Researcher: The target is a PsbP C-terminal domain-containing protein from Pentapetalae, with this sequence: MKKQGKVQVVASPLIRLTNKPNTTIEDIGTPEKVVASLGPFVTGNTLDPDELLETSIEKRSDLTYYKYVLETPYALTGSHNLAKATAKGNTVVLCVVSASDKQWASSKKTLEAILDSFEV

The starting nanobody, numbered sequentially along its chain, is: QVQLVESGGGLVQAGASLRLSCAASGSISSDDIRQMGWYRQAPGKQRELVAAIRPWYDIINYADSVKGRFTISRDRAKNMVYLQMNSLKPEDTAVYYCNFRYWNERIRGDSWGQGTQVTVSS

Predicted starting complex, target first:
Amino acid sequence: MKKQGKVQVVASPLIRLTNKPNTTIEDIGTPEKVVASLGPFVTGNTLDPDELLETSIEKRSDLTYYKYVLETPYALTGSHNLAKATAKGNTVVLCVVSASDKQWASSKKTLEAILDSFEV
Amino acid sequence: QVQLVESGGGLVQAGASLRLSCAASGSISSDDIRQMGWYRQAPGKQRELVAAIRPWYDIINYADSVKGRFTISRDRAKNMVYLQMNSLKPEDTAVYYCNFRYWNERIRGDSWGQGTQVTVSS
């Protein structure tokens, strides 16, 4: 039952983003460049730059995470998407929290907390 | 369909202030409005963003050239958006357009006003 929204965790081989093994997410690129490459995994579509509302950086337990707020009128996941990404080992890991208007209106703080709790 | 009407433009001297208003008409809920904004187009140039509000997130964006001088605001109850333009410069001369982006399960739209001329003389 997805009363409050949807949570997905996706892992992608690091080689899809860089030829260098053991690269940190910072070494791959800026938050904006990284999310442009990951857009299909976040929303199912190529990301329009206007859909990216905010980016931020969180450093936690030796890892750097990039965080995103996306408003996506055409996404199958819903209009409201939060994402958090990092690189560990040979893998880029992405957590996506998605919501419709109704779910966002009622559950925004819970969805934000779920994203903020994500660690690898 | 949502129709937008701008007002408040005019001819002023450098350093003066103007306040632009944009009224939306048609059947549209305030919750369906996802972006309200002002764009401008000077002769021979492309239309550029001046300021925008994203109501669902309380995010306001300004073009660098107007930060500190212009303020965007809205009246949620009346579906109006305003642009307070202070310390006007000749480079602010342009036609200013109001834009609303809106969607829900039934509708999806991107409406523009007809524009209001702002002319700033030196």
């Amino acid at each position: 039952m997805k009363k409050q929204g949807k949570v997905q965790v996706v892992a992608s081989p690091l080689i899809r983003l860089t030829n260098k093994p053991n690269t940190t997410i910072e070494d791959i690129g800026t938050p904006e460049k990284v999310v442009a490459s990951l857009g299909p995994f976040v929303t199912g579509n190529t990301l329009d730059p206007d859909e990216l509302l905010e980016t931020s950086i969180e450093k936690r337990s030796d890892l750097t995470y990039y965080k995103y707020v996306l408003e996506t009128p055409y996404a199958l996941t819903g209009s409201h998407n939060l994402a958090k990404a990092t690189a560990k080992g040979n893998t880029v890991v992405l957590c996506v929290v998605s919501a419709s208007d109704k779910q966002w209106a009622s559950s925004k703080k819970t969805l934000e907390a779920i994203l903020d709790s994500f660690e690898v | 369909q949502v129709q937008l009407v701008e007002s408040g433009g005019g001819l002023v001297q450098a350093g003066a202030s103007l306040r632009l208003s944009c009224a939306a008409s048609g059947s549209i809920s305030s919750d369906d409005i996802r972006q309200m904004g002002w764009y401008r187009q000077a002769p021979g140039k492309q239309r550029e963003l001046v300021a925008a509000i994203r109501p669902w997130y309380d995010i306001i964006n300004y073009a660098d050239s107007v930060k500190g001088r212009f303020t965007i605001s809205r009246d949620r109850a009346k579906n109006m958006v305003y642009l307070q333009m202070n310390s006007l410069k000749p480079e602010d001369t342009a036609v200013y357009y109001c834009n609303f982006r809106y969607w829900n399960e039934r509708i999806r739209g991107d409406s523009w006003g007809q524009g209001t001329q702002v002319t700033v003389s030196s």

Modeller: Every structure and binding outcome here is a computer prediction, not a measurement.

Researcher: Take W56L in the nanobody's CDR2. The tryptophan rests against the target's H80, D101 and W104. What does leucine do there?

Modeller: Predicted binding is much weaker, and the variant has no reliable docked position. Leucine is hydrophobic too, but it probably cannot cover the surface that the broad, flat indole does.

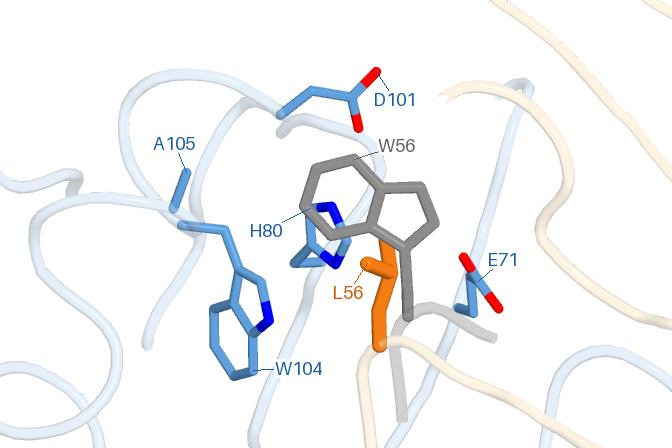
W56L near target H80, D101 and W104, with the old side chain in gray, the new one in orange and target residues in blue. Only one of the repeated predictions is pictured each time, with dashes for its possible hydrogen bonds; the discussion ignores those that don't recur across predictions.

Researcher: What about W56Y, which puts a different aromatic ring against target H80, D101 and W104?

Modeller: That swap is predicted to be highly damaging, with no dependable model of the complex. Aromatic character alone seems insufficient: tyrosine has a smaller ring and a hydroxyl that may fit poorly here.

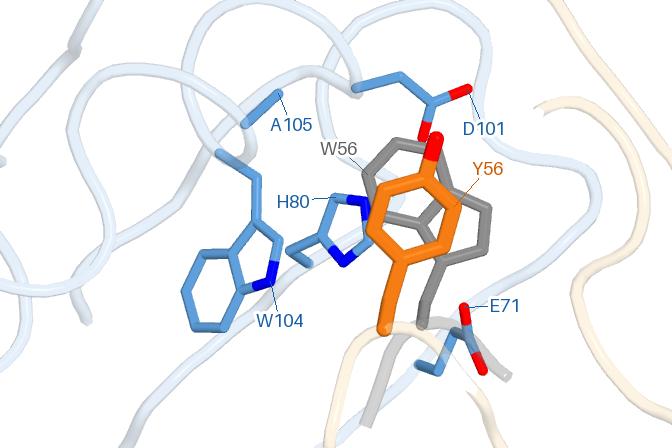
W56Y beside target H80, D101 and W104.

Researcher: Further along CDR2, I59 lies against L53 and E54 on a target strand. How does I59L compare?

Modeller: It is predicted to be neutral, so the working design keeps isoleucine. Leucine only grazes L53 and loses the contact with E54. Since that costs nothing apparent, the exact fit here probably matters little.

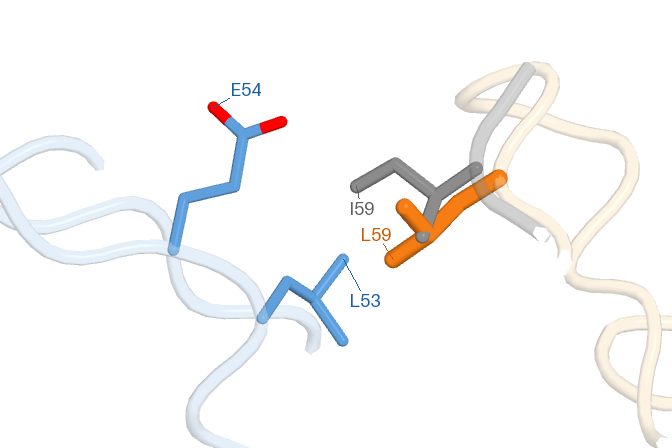
I59L with target L53 and E54.

Researcher: And W56F, which replaces the indole touching target H80, D101 and W104 with a plain phenyl ring?

Modeller: The variant is predicted to bind far more weakly, and its placement is uncertain. Phenylalanine has no hydroxyl, so that group alone is unlikely to explain the tyrosine result. The site seems to need tryptophan's size and shape.

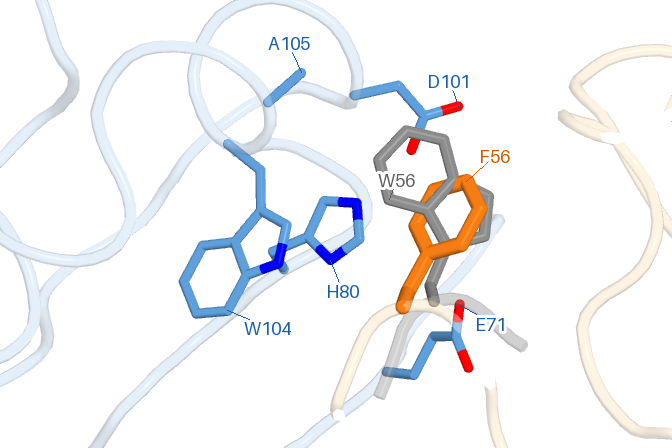
W56F among target H80, D101 and W104.

Researcher: In CDR3, R108 hydrogen-bonds to the backbone of target P73 and leans on P73 and Y74. What happens with R108P?

Modeller: The swap is predicted to be strongly deleterious, leaving no trustworthy complex to inspect. Proline restricts the backbone and removes its amide hydrogen, so it may distort CDR3. The result needn't mean that arginine itself is required.

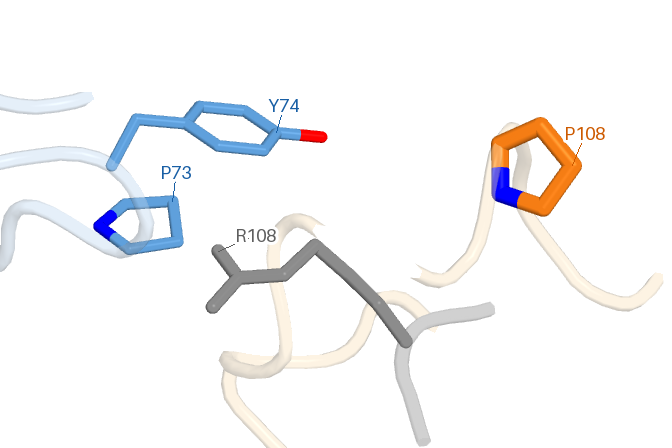
R108P near target P73 and Y74, with the variant laid onto the earlier design's pose.

Researcher: Also in CDR3, W103 sits against target E71 and P73 and hydrogen-bonds to S79. How does W103Y fare?

Modeller: Predicted binding is weaker, and the docking is unreliable. Tyrosine can also donate a hydrogen bond, but from a different point on a smaller ring, so it may be unable to reach S79 while lying against P73.

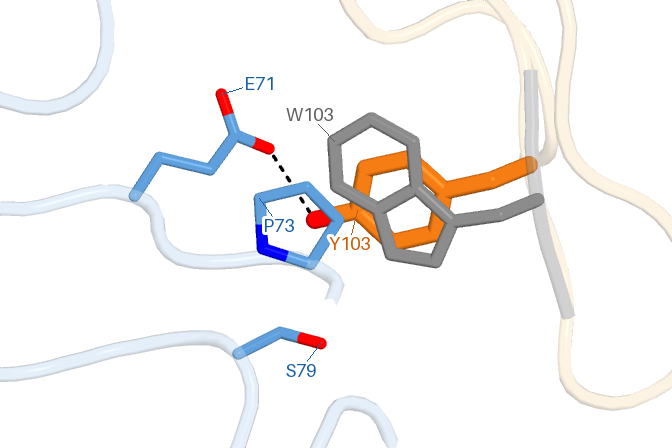
W103Y with target E71, P73 and S79.

Researcher: Q35, in CDR1, has no consistent contact with the target. What comes of Q35K?

Modeller: This swap is predicted to be advantageous, and it enters the working design. K35 forms a salt bridge with D50 on a target helix, and the nanobody's R54 gains salt bridges to target D50 and E71. The added positive charge likely suits this acidic surface, and may also settle the neighbouring side chains into better pairings.

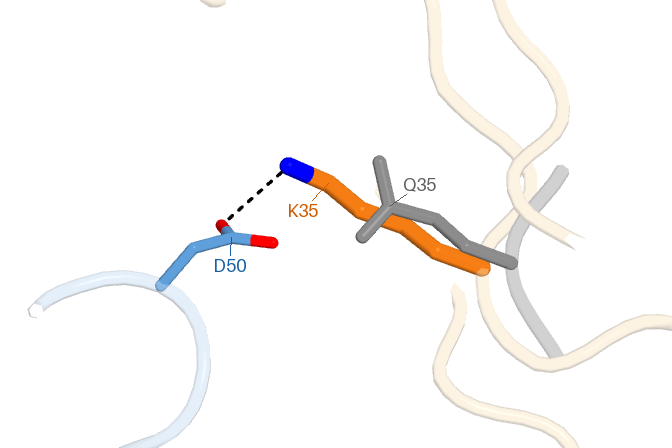
Q35K and target D50.

Researcher: In that working design, the nanobody's R101 in CDR3 also has a salt bridge to target D50. What does R101N do?

Modeller: Predicted binding becomes far weaker, and no convincing bound arrangement emerges. Asparagine is short and uncharged, so it cannot replace the ion pair. K35 and R54 apparently don't make this arginine redundant.

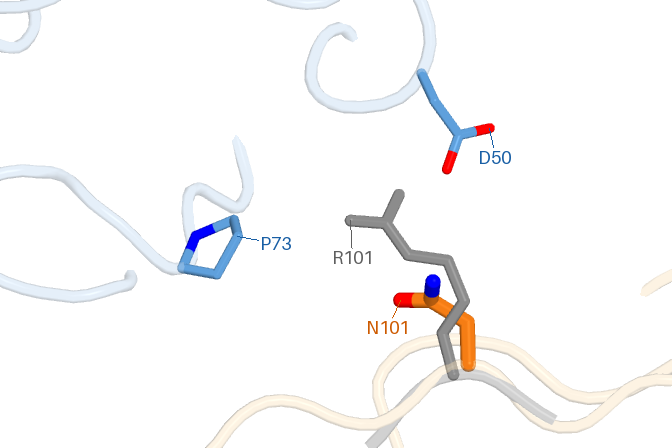
R101N near target D50 and P73, with the variant superimposed on the earlier design's pose.

Researcher: Back in CDR1, R34 touches target E71 and forms a salt bridge with target D101. What about R34S?

Modeller: It is predicted to be very damaging, and the nanobody can't be placed with confidence. Serine has neither the reach nor the charge of arginine, which probably leaves those acidic residues without a useful partner.

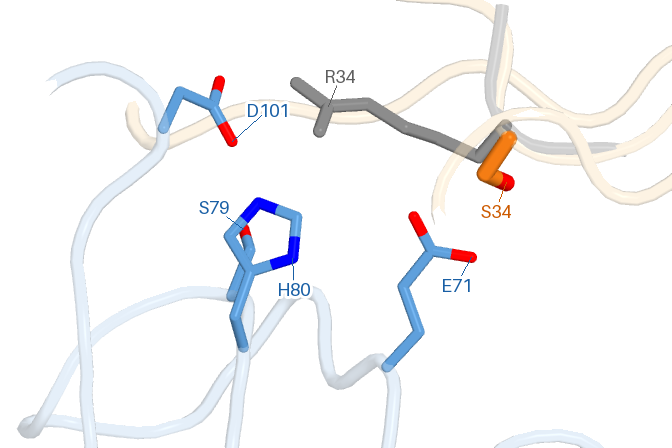
R34S near target E71 and D101, with the variant overlaid on the earlier design's pose.

Researcher: Suppose W103Y is made with K35 present. The tryptophan still contacts target E71 and P73 and hydrogen-bonds to S79.

Modeller: That variant is predicted to bind much more weakly than the working design. Y103 touches E71 and P73 and hydrogen-bonds to E71, but the bond to S79 is gone. The nanobody's R34 also loses its contact with target E71, and R108 no longer rests against target P73. The new hydrogen bond apparently cannot make up for a looser fit nearby.

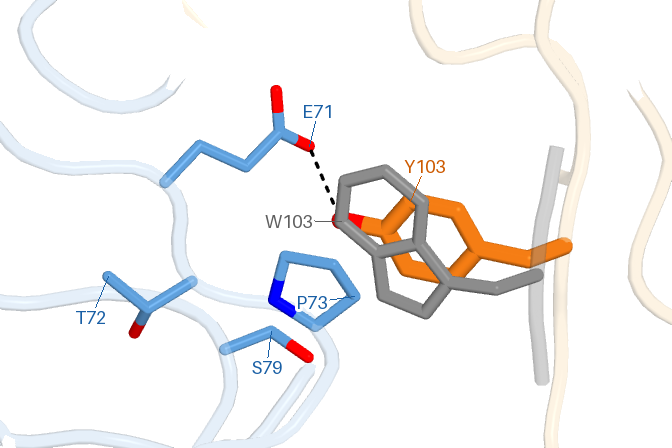
W103Y alongside target E71, T72, P73 and S79.

Researcher: Y57 in CDR2 nestles among target L53, V69, E71, H80 and W104, and hydrogen-bonds to H80. What is the effect of Y57A?

Modeller: The prediction is strongly deleterious, with no reliable binding geometry. Alanine removes both the ring and the hydroxyl, probably leaving a gap over a partly hydrophobic patch. This swap can't tell us which loss matters more.

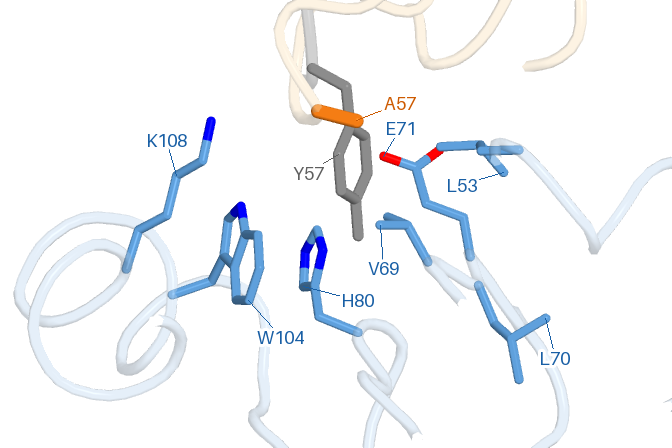
Y57A with target L53, V69, E71, H80 and W104.

Researcher: How does W56L behave in the design carrying K35, where W56 still meets target H80, D101 and W104?

Modeller: Again, predicted binding is far weaker and the complex is poorly defined. The extra salt bridges around target D50 don't seem to substitute for the indole's close fit.

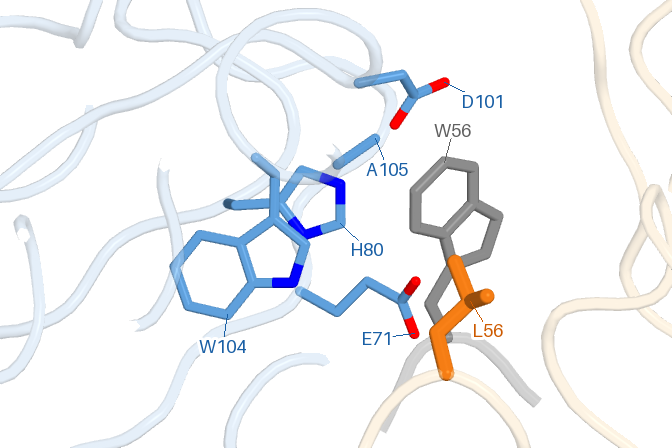
W56L next to target H80, D101 and W104.

Researcher: Y57D puts a carboxylate where the tyrosine contacts target L53, V69, E71, H80 and W104. What follows?

Modeller: It is predicted to be severely damaging, and yields no credible docked structure. Aspartate lacks the ring, as alanine does, and would bring a negative charge near hydrophobic side chains and target E71. Since alanine also does so poorly, losing the tyrosine may be explanation enough.

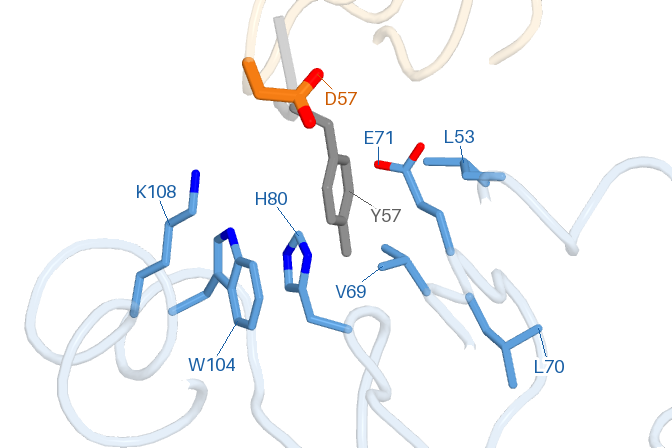
Y57D near target L53, V69, E71, H80 and W104, with the variant laid onto the earlier design's pose.

Researcher: What about R34G, removing the side chain that touches target E71 and pairs with target D101?

Modeller: Much weaker binding is predicted, with the nanobody's position left in doubt. Glycine could make CDR1 more flexible, but the similar result with serine points to the missing long, positive side chain as the likelier cause.

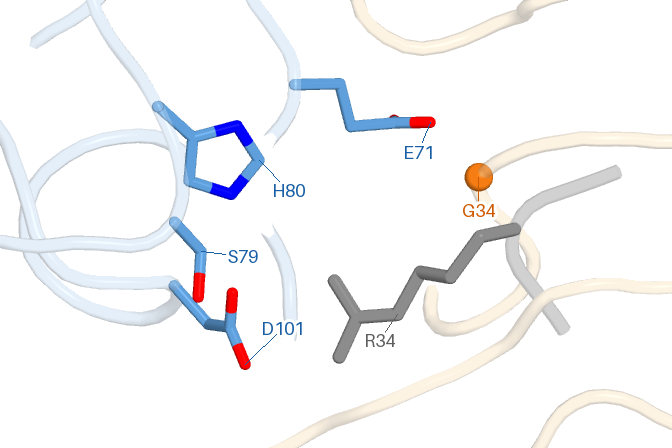
R34G in the vicinity of target E71 and D101.

Researcher: Consider R108Q. The arginine lies against target P73 and Y74 and hydrogen-bonds to the P73 backbone. How does glutamine compare?

Modeller: It is predicted to be highly beneficial, so the working design now carries both K35 and Q108. Glutamine keeps contact with P73 but loses the hydrogen bond and the contact with Y74. The nanobody's D32 also ends up close to target D101, a pairing of like charges that would normally be unfavorable. These contacts don't explain the gain. Perhaps an uncharged residue, without proline's backbone restriction, lets CDR3 sit more comfortably.

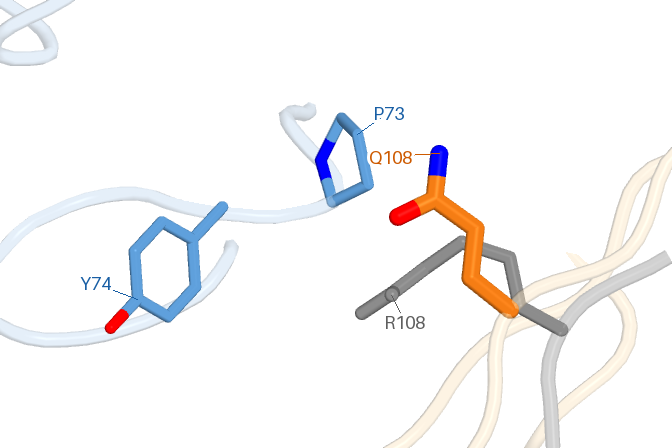
R108Q with target P73 and Y74.

Researcher: From there, Q108 touches only target P73. What does Q108F do?

Modeller: The swap is predicted to be tolerated, with essentially no change, and glutamine stays. Phenylalanine lies against both P73 and Y74, yet the extra contact brings no evident benefit. Such different side chains faring alike suggests that this position doesn't depend on a specific fit.

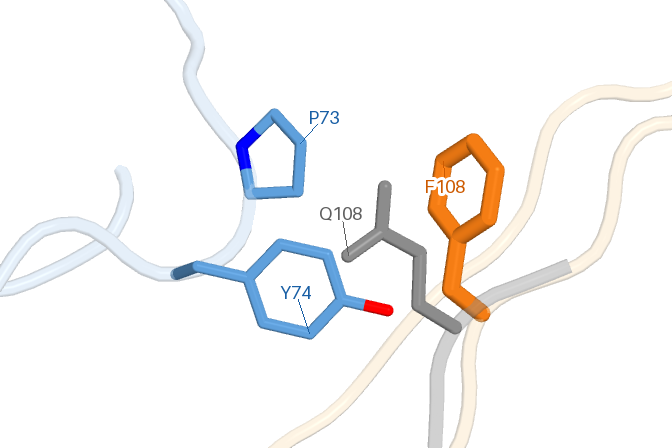
Q108F against target P73 and Y74.

Researcher: With Q108 in place, W103 contacts target E71, T72 and P73, and hydrogen-bonds to S79 and the T72 backbone. What does W103Y do in this setting?

Modeller: The variant is predicted to bind far more weakly. Y103 rests against P73 and Y74, giving up both hydrogen bonds and the contacts with E71 and T72. Q108 loses its contact with target P73, and the nanobody's D32 is no longer close to target D101, though that relief isn't enough. In each background, tyrosine seems unable to reproduce the indole's combination of packing and hydrogen bonding.

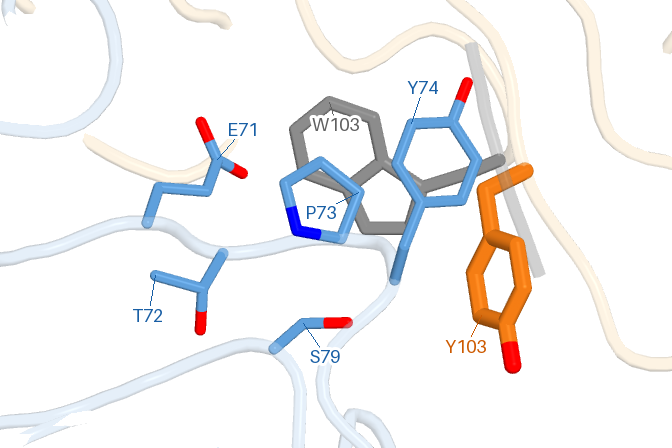
W103Y amid target E71, T72, P73, Y74 and S79.

Researcher: Which design comes out best overall?

Modeller: The one with Q35K and R108Q. Its predicted binding is much stronger than that of the starting nanobody, although confidence in the modelled interface is only moderate. Its sequence is: QVQLVESGGGLVQAGASLRLSCAASGSISSDDIRKMGWYRQAPGKQRELVAAIRPWYDIINYADSVKGRFTISRDRAKNMVYLQMNSLKPEDTAVYYCNFRYWNERIQGDSWGQGTQVTVSS

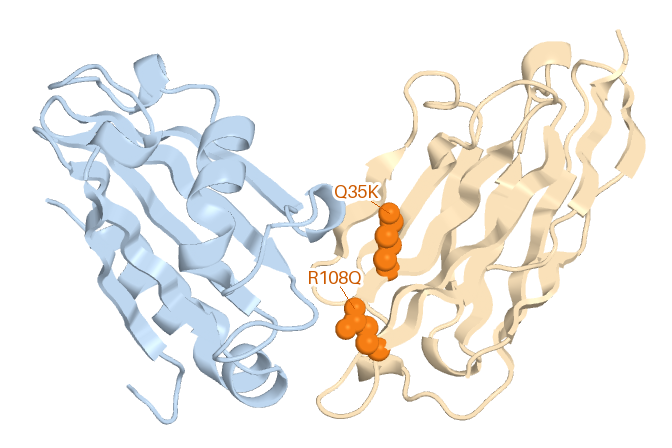
The whole final complex, with the target in pale blue, the nanobody in pale orange and the side chains that differ from the start as orange spheres.

Researcher: So what does this target want from a binder?

Modeller: The predictions favor large aromatic side chains supported by long, positively charged ones. In CDR2, that means W56 against target H80, D101 and W104, and Y57 reaching the patch around target L53, V69 and H80. In CDR3, it means W103 along the target's E71 to P73 stretch, hydrogen-bonding to T72 and S79.

The target's acidic residues supply the charge pairs. The nanobody's R34 meets target E71 and D101, K35 meets D50, and R101 meets D48 and D50. R54 pairs with target D50 and E71, though no variant tests it.

There is more freedom at nanobody position 59, where isoleucine and leucine fare alike, and at 108, where the predictions favor uncharged glutamine or phenylalanine over arginine. They argue against proline at 108, smaller residues in place of W56, Y57 or W103, even another aromatic for either tryptophan, and short, uncharged replacements for R34 or R101.